# Side-chain swaps in a nanobody against a nuclear transport factor 2 family protein

Target sequence, from a Deltaproteobacteria bacterium: MSDTSGALAADREFFKALTDGNGDALNRLLADDFILIDVMRGMEVAKTALVELVGSGQLKFESITPADVHERRYGPTAIVSGRTTMRMRFEQTSVTVQSRYVHIYIEDHGSWRMVSAQGTQIAEG

Starting nanobody sequence: QVQLVETGGGLVQPGGSLRLSCTASGFTNPPWIMTWYRQAPGKQRELVAVIFSSPTLKNYTDSVRGRFTISRDNTKNMVYLQMNSLKPEDTAVYYCNVFGNNSWGQGTQVTVSS

The site on the target combined a loop bearing Met40 and Arg41, a hydrophobic patch including Leu53, Leu59 and Phe90, and strands bearing Val95, Val97 and Gln121. All three of the nanobody's complementarity-determining regions (CDRs) touched the target, as did part of its framework.

None of these nanobodies was made or assayed, and all structures and binding effects were computed. Residues were numbered sequentially along each chain, without an antibody numbering scheme. Each mutant was compared with the parent sequence, meaning the best design up to that point.

## Isoleucine at 31, tyrosine at 53

Isoleucine in place of Pro31 (CDR1), with tyrosine in place of Ser53 (CDR2), was predicted to boost binding. Ser53 had only grazed the target's Met40 and Arg41, whereas tyrosine packed against both, plausibly because a flat ring suits their long side chains. Position 31 stayed at the fringe of Arg41, while the binder's Pro30 gained contact with that arginine. Neither swap was made alone, and both entered the parent sequence.

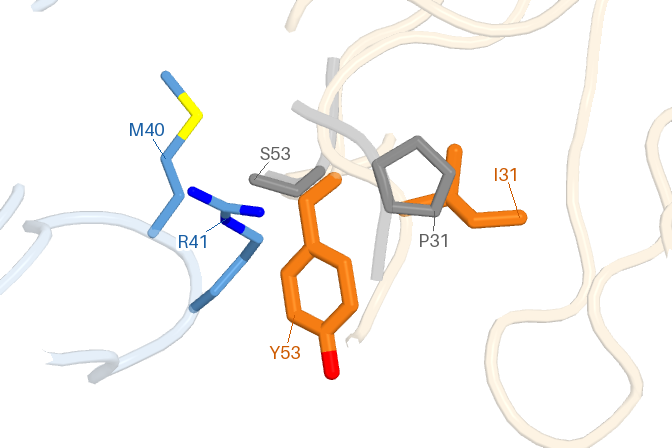
Ile31 and Tyr53 near the target's Met40 and Arg41, with old side chains in gray, new ones in orange and target residues in blue. Only one of the repeated predictions is pictured each time, with dashes for its possible hydrogen bonds; the text follows the consensus of the predictions, so the two can differ.

## Lysine at 53

With lysine in place of Tyr53, predicted affinity fell sharply. The model could not place this mutant reliably. Losing the ring against the target's Met40 and bringing a positive charge near its Arg41 may both have contributed.

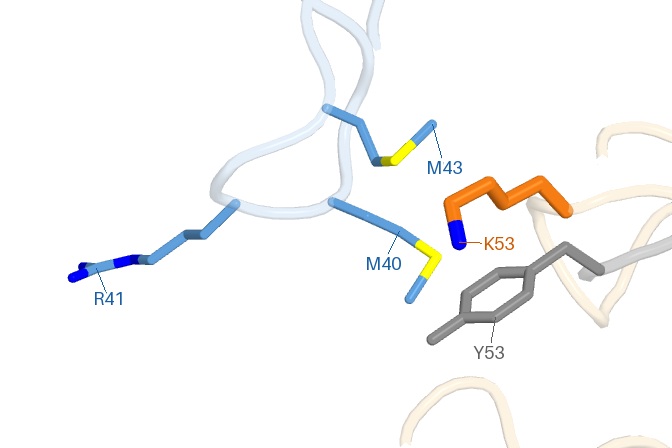
Lysine in place of Tyr53, with the target's Met40, Arg41 and Met43.

## Methionine at 52, leucine at 53

A mutant with methionine in place of Phe52 and leucine in place of Tyr53, both in CDR2, was far inferior by the score. Methionine kept contact with the target's Met88 and Val95 but not its Met40 or Leu59. Leucine packed against Arg41 and hydrogen-bonded to it through the binder's backbone, yet also missed Met40. Hydrophobic character without the rings was apparently insufficient.

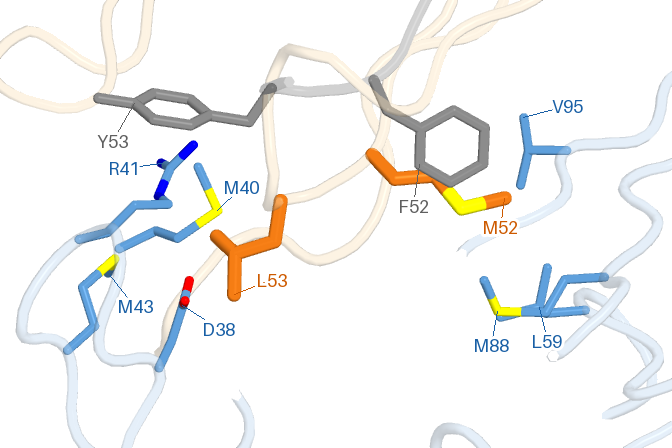
Met52 and Leu53, with target residues including Met40, Arg41, Met88 and Val95.

## Leucine at 32, serine at 53

Leucine in place of Trp32 (CDR1), together with serine in place of Tyr53, was predicted to diminish binding greatly. Tryptophan had spanned the target's Arg41, Leu53 and Leu59, while leucine met Val45 instead. Serine traded tyrosine's packing for a hydrogen bond to the target's Asp38, which probably could not replace so much buried surface.

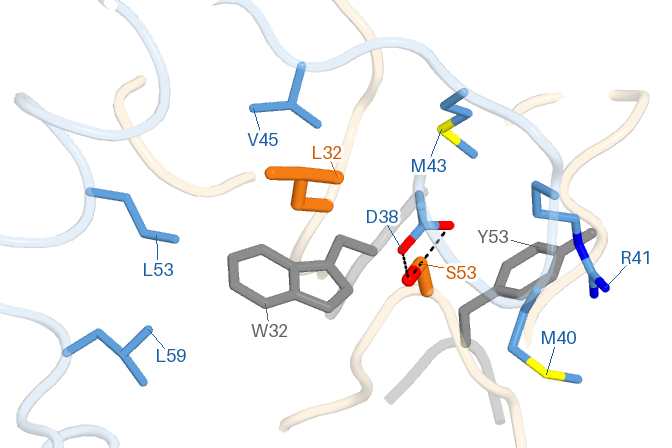
Leu32 and Ser53, with target residues including Asp38, Arg41, Val45, Leu53 and Leu59.

## Tyrosine at 32

Tyrosine in place of Trp32 made the nanobody less likely to bind, by the model. It retained the target's Arg41 and Leu59 and added Met40, but no longer reached the target's Leu53. The binder's Phe99 also lost contact with the target's Phe90. Tryptophan's larger double ring seemed to fill this space better.

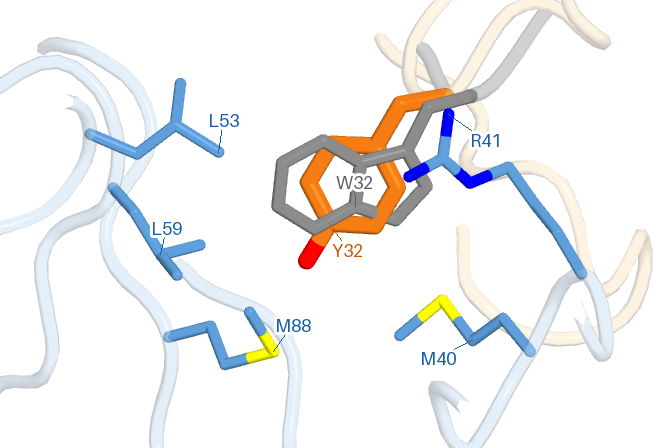
Tyrosine in place of Trp32, with the target's Met40, Arg41, Leu53, Leu59 and Met88.

## Histidine at 53, arginine at 54

Histidine in place of Tyr53 and arginine in place of Ser54 (CDR2) were together predicted to be very harmful. Histidine still lay against the target's Arg41 and hydrogen-bonded to the backbone of Met40, while arginine preserved serine's hydrogen bond to the target's Gln121. Neither packed against Met40 as its predecessor had, suggesting that polar contacts did not compensate for uncovering the methionine.

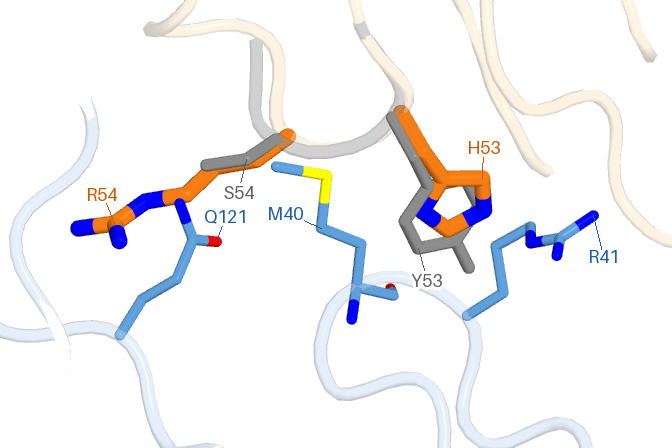
His53 and Arg54, with the target's Met40, Arg41 and Gln121.

## Valine at 99

Predicted affinity dropped steeply with valine in place of Phe99 in CDR3. Phenylalanine had touched the target's Leu53, Gln58, Leu59 and Phe90. The shorter valine lost both leucines, probably leaving the hydrophobic patch underfilled.

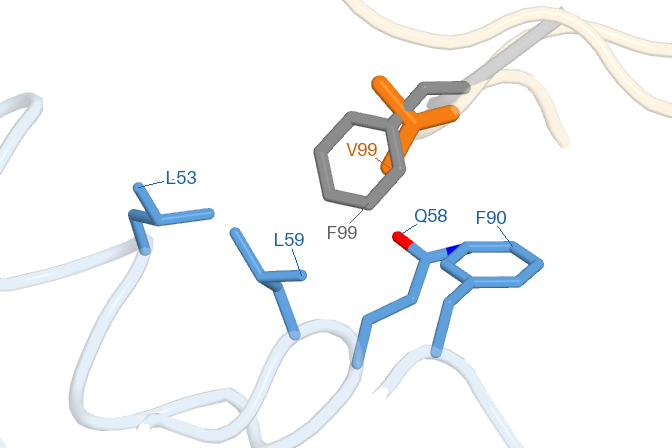
Valine in place of Phe99, with the target's Leu53, Gln58, Leu59 and Phe90.

## Glutamine at 54, leucine at 100

The mutant carrying glutamine in place of Ser54 and leucine in place of Gly100 (CDR3) was much less likely to bind, by the model. Glutamine packed against the target's Met40 and Gln121, but its hydrogen bond went to the Met40 backbone instead of Gln121. Leucine added packing and a backbone hydrogen bond at the target's Gln58, which glycine had scarcely reached. These contacts did not readily explain the decline.

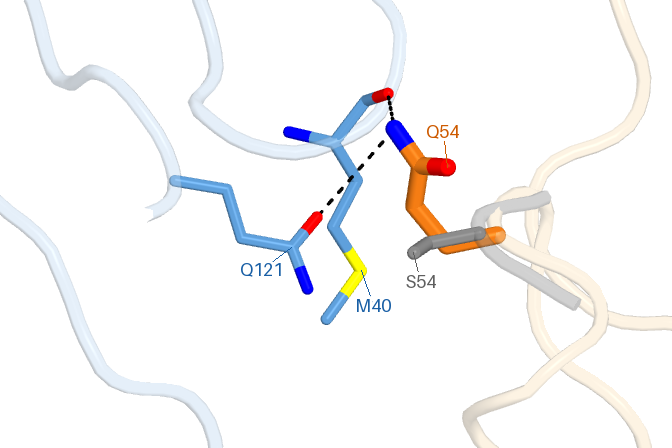
Glutamine in place of Ser54, with the target's Met40 and Gln121.

## Threonine at 54

Threonine in place of Ser54 was predicted to be harmless, with no clear gain. It kept the hydrogen bond to the target's Gln121 and packed there instead of against Met40. A small hydroxyl side chain seemed adequate in either form, and the parent sequence retained serine.

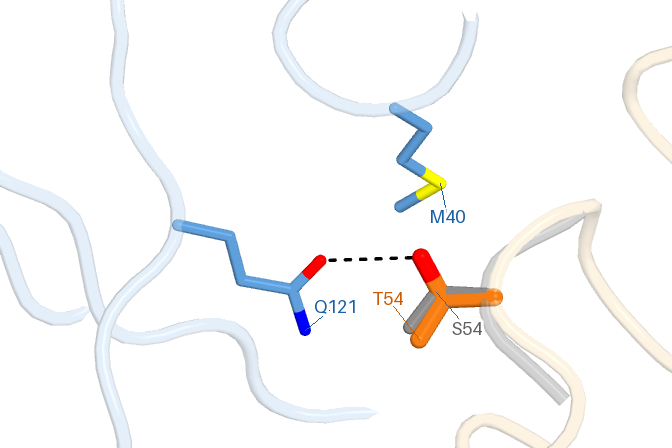
Threonine in place of Ser54, with the target's Met40 and Gln121.

## Serine at 29, isoleucine at 58

Serine in place of Asn29 (CDR1), combined with isoleucine in place of Lys58 (CDR2), was markedly inferior by the score. Serine still met the target's Met43, and position 58 remained marginal to its Val95, so direct contacts offered little explanation. Farther away, the binder's Leu47 lost contact with the target's Gln92 and Thr93.

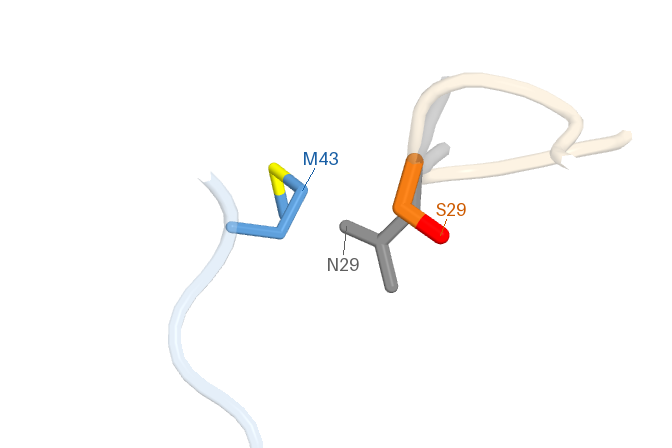
Serine in place of Asn29, with the target's Met43.

## Serine at 59

Serine in place of Asn59 in CDR2 was predicted to diminish binding. Both residues packed against the target's Thr93 and hydrogen-bonded to the backbone of its Ser94, so the contacts left the difference unexplained.

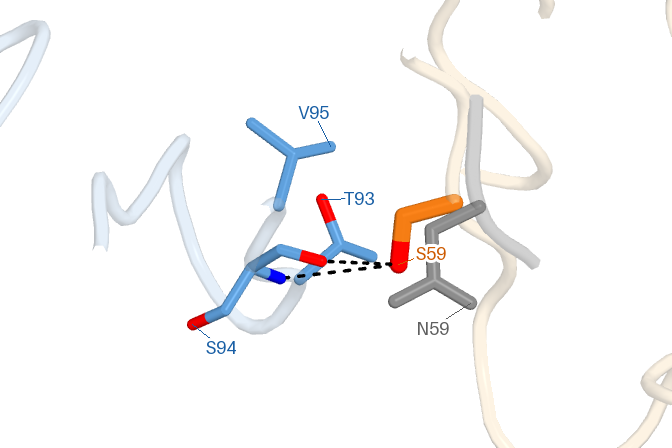
Serine in place of Asn59, with the target's Thr93, Ser94 and Val95.

## Isoleucine at 57

Predicted affinity rose with isoleucine in place of Leu57 in CDR2. Leucine had rested on the target's Met40 and Val97, and isoleucine added Val95. Branching closer to the backbone may have fitted this strand surface better. The binder's Thr61 also gained the target's Gln92, while its Phe52 lost the target's Leu59. This mutant became the parent sequence.

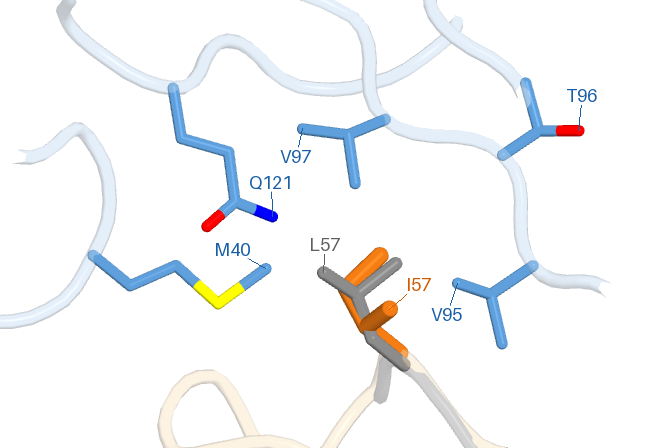
Isoleucine in place of Leu57, with target residues including Met40, Val95 and Val97.

## Aspartate at 30

Aspartate in place of Pro30 in CDR1 was predicted to be harmful. It kept the backbone hydrogen bond and packing with the target's Arg41 but lost Met43. Despite the nearby positive charge, no salt bridge appeared. Proline may have served by holding the loop in shape against both residues.

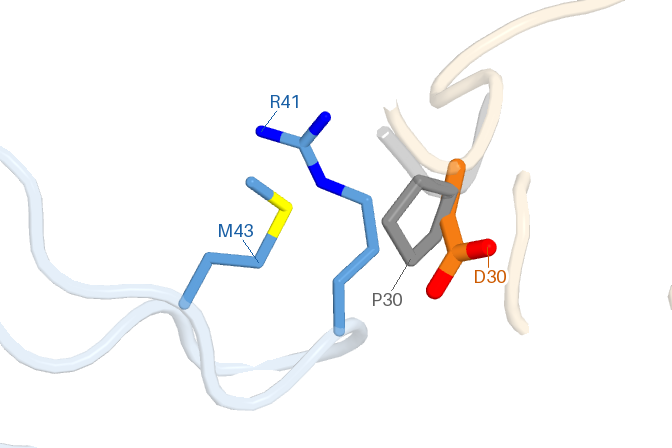
Aspartate in place of Pro30, with the target's Arg41 and Met43.

## Valine at 32 and 53

With valine in place of both Trp32 and Tyr53, the nanobody was far less likely to bind, by the model. No dependable binding geometry emerged. The swaps removed both rings that had lain against the target's Arg41, and valine was presumably too short to replace them.

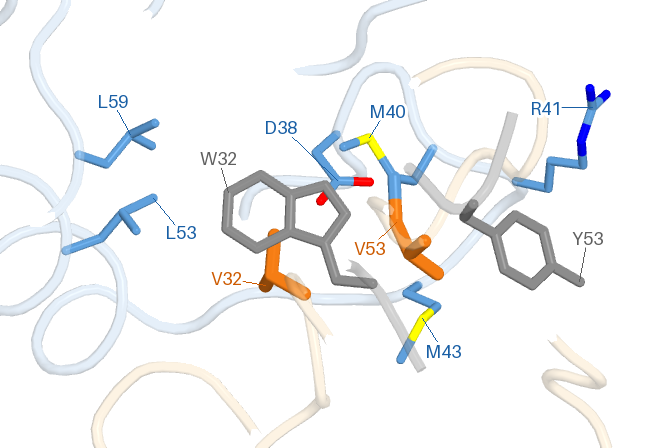
Val32 and Val53, with target residues including Met40, Arg41, Leu53 and Leu59.

## Isoleucine at 30, serine at 53

Isoleucine in place of Pro30, alongside serine in place of Tyr53, lowered predicted affinity substantially. Isoleucine met the target's Asp38 and Val45 instead of Arg41 and Met43, and serine only brushed Met40. The binder's Trp32 also lost the target's Arg41 and Leu59, suggesting that CDR1 had slipped from its seat.

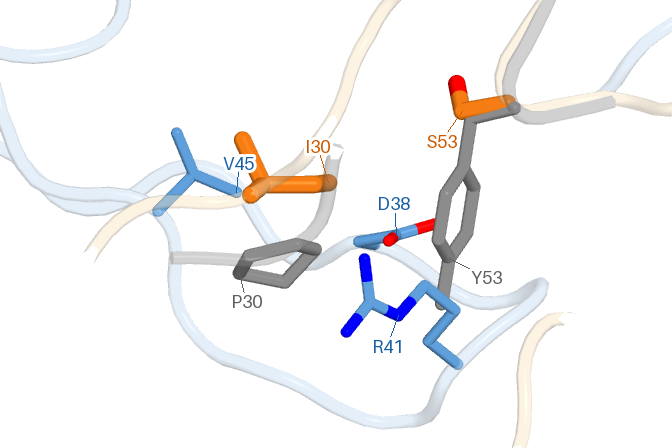
Ile30 and Ser53 with the target's Asp38, Arg41 and Val45, the old binder overlaid on the new pose.

## Isoleucine at 30, alanine at 57

Pairing isoleucine in place of Pro30 with alanine in place of Ile57 gave a mutant that was far inferior by the score. Its position on the target was uncertain. Alanine probably could not cover the target's Met40, Val95 and Val97, although the loss of proline may also have mattered.

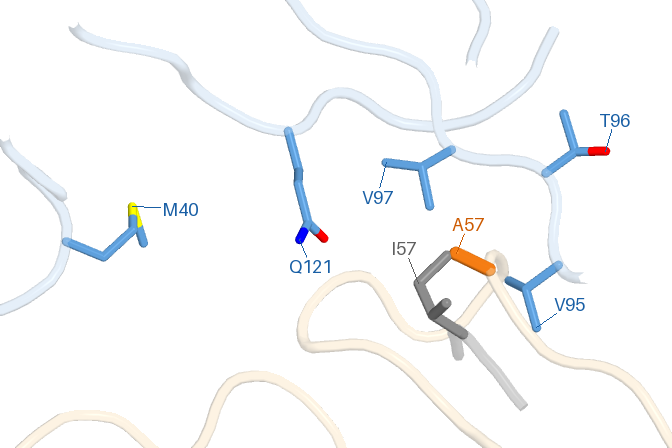
Alanine in place of Ile57, with target residues including Met40, Val95 and Val97.

## Leucine at 52, lysine at 53

Leucine in place of Phe52, with lysine in place of Tyr53, was predicted to diminish binding severely. The model found no trustworthy arrangement of the complex. Both rings against the target's Met40 were gone, but lysine alone had been similarly damaging in an earlier parent sequence, so leucine's share was unknown.

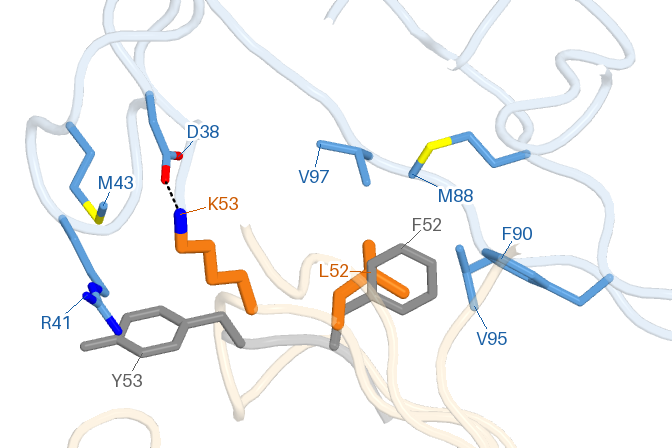
Leu52 and Lys53, with target residues including Arg41, Met88, Phe90 and Val95.

## Phenylalanine at 59

Predicted affinity fell a long way with phenylalanine in place of Asn59. The ring packed against the target's Val95, giving up Thr93 and the hydrogen bond to the Ser94 backbone. The nanobody shifted, and its Asn29 and Pro30 lost the target's Met43 and Arg41, respectively. A bulky group unable to make that hydrogen bond seemed poorly suited to this strand.

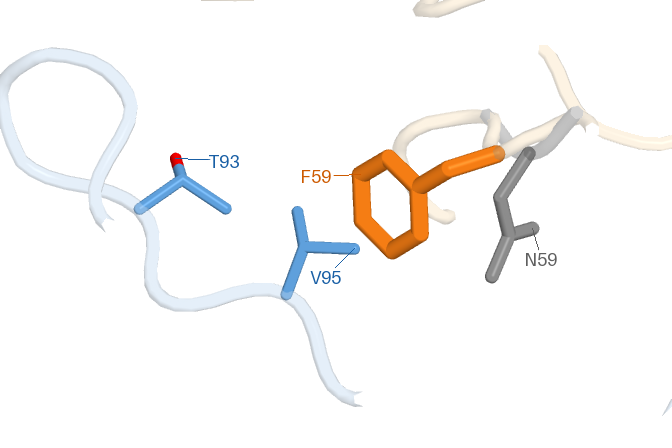
Phenylalanine in place of Asn59 with the target's Thr93 and Val95, the old binder overlaid on the new pose.

## Final design and preferences of the target

The best design carried isoleucine in place of Pro31, tyrosine in place of Ser53 and isoleucine in place of Leu57. It was far superior to the starting nanobody by the score, and its interface was modelled with confidence.

Final nanobody sequence: QVQLVETGGGLVQPGGSLRLSCTASGFTNPIWIMTWYRQAPGKQRELVAVIFYSPTIKNYTDSVRGRFTISRDNTKNMVYLQMNSLKPEDTAVYYCNVFGNNSWGQGTQVTVSS

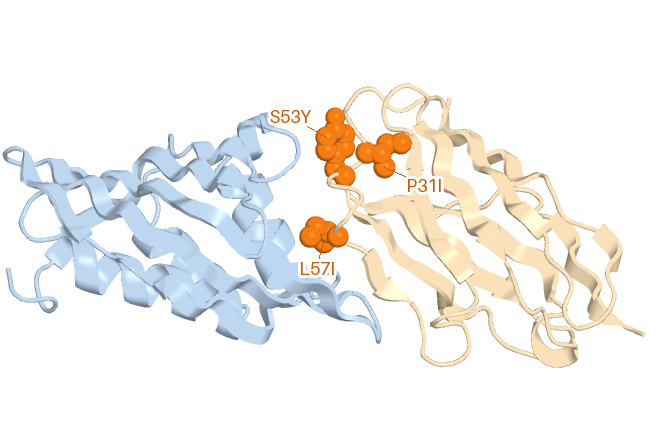
The final complex, with the target in pale blue, the binder in pale orange and side chains that differ from the start as orange spheres.

The predictions favored large aromatic side chains at the core of the interface. The binder's Trp32 and Phe99 covered the target's Leu53 and Leu59, its Tyr53 lay against Met40 and Arg41, and its Phe52 against Met40, Met88 and Val95, although position 52 was never varied alone. Around that core, they favored proline at 30 against the target's Arg41 and Met43, isoleucine at 57 over its strand valines, serine or threonine at 54 for Gln121, and asparagine at 59 for the Ser94 backbone. Framework residues Tyr37 and Leu47 met the target's Glu91 and its neighbors but were not varied.

The predictions argued against shrinking the aromatic residues, placing lysine at 53 or aspartate at 30 beside the target's Arg41, and putting a bulky ring at 59. New hydrogen bonds did not rescue mutants that had given up packing against the target's Met40.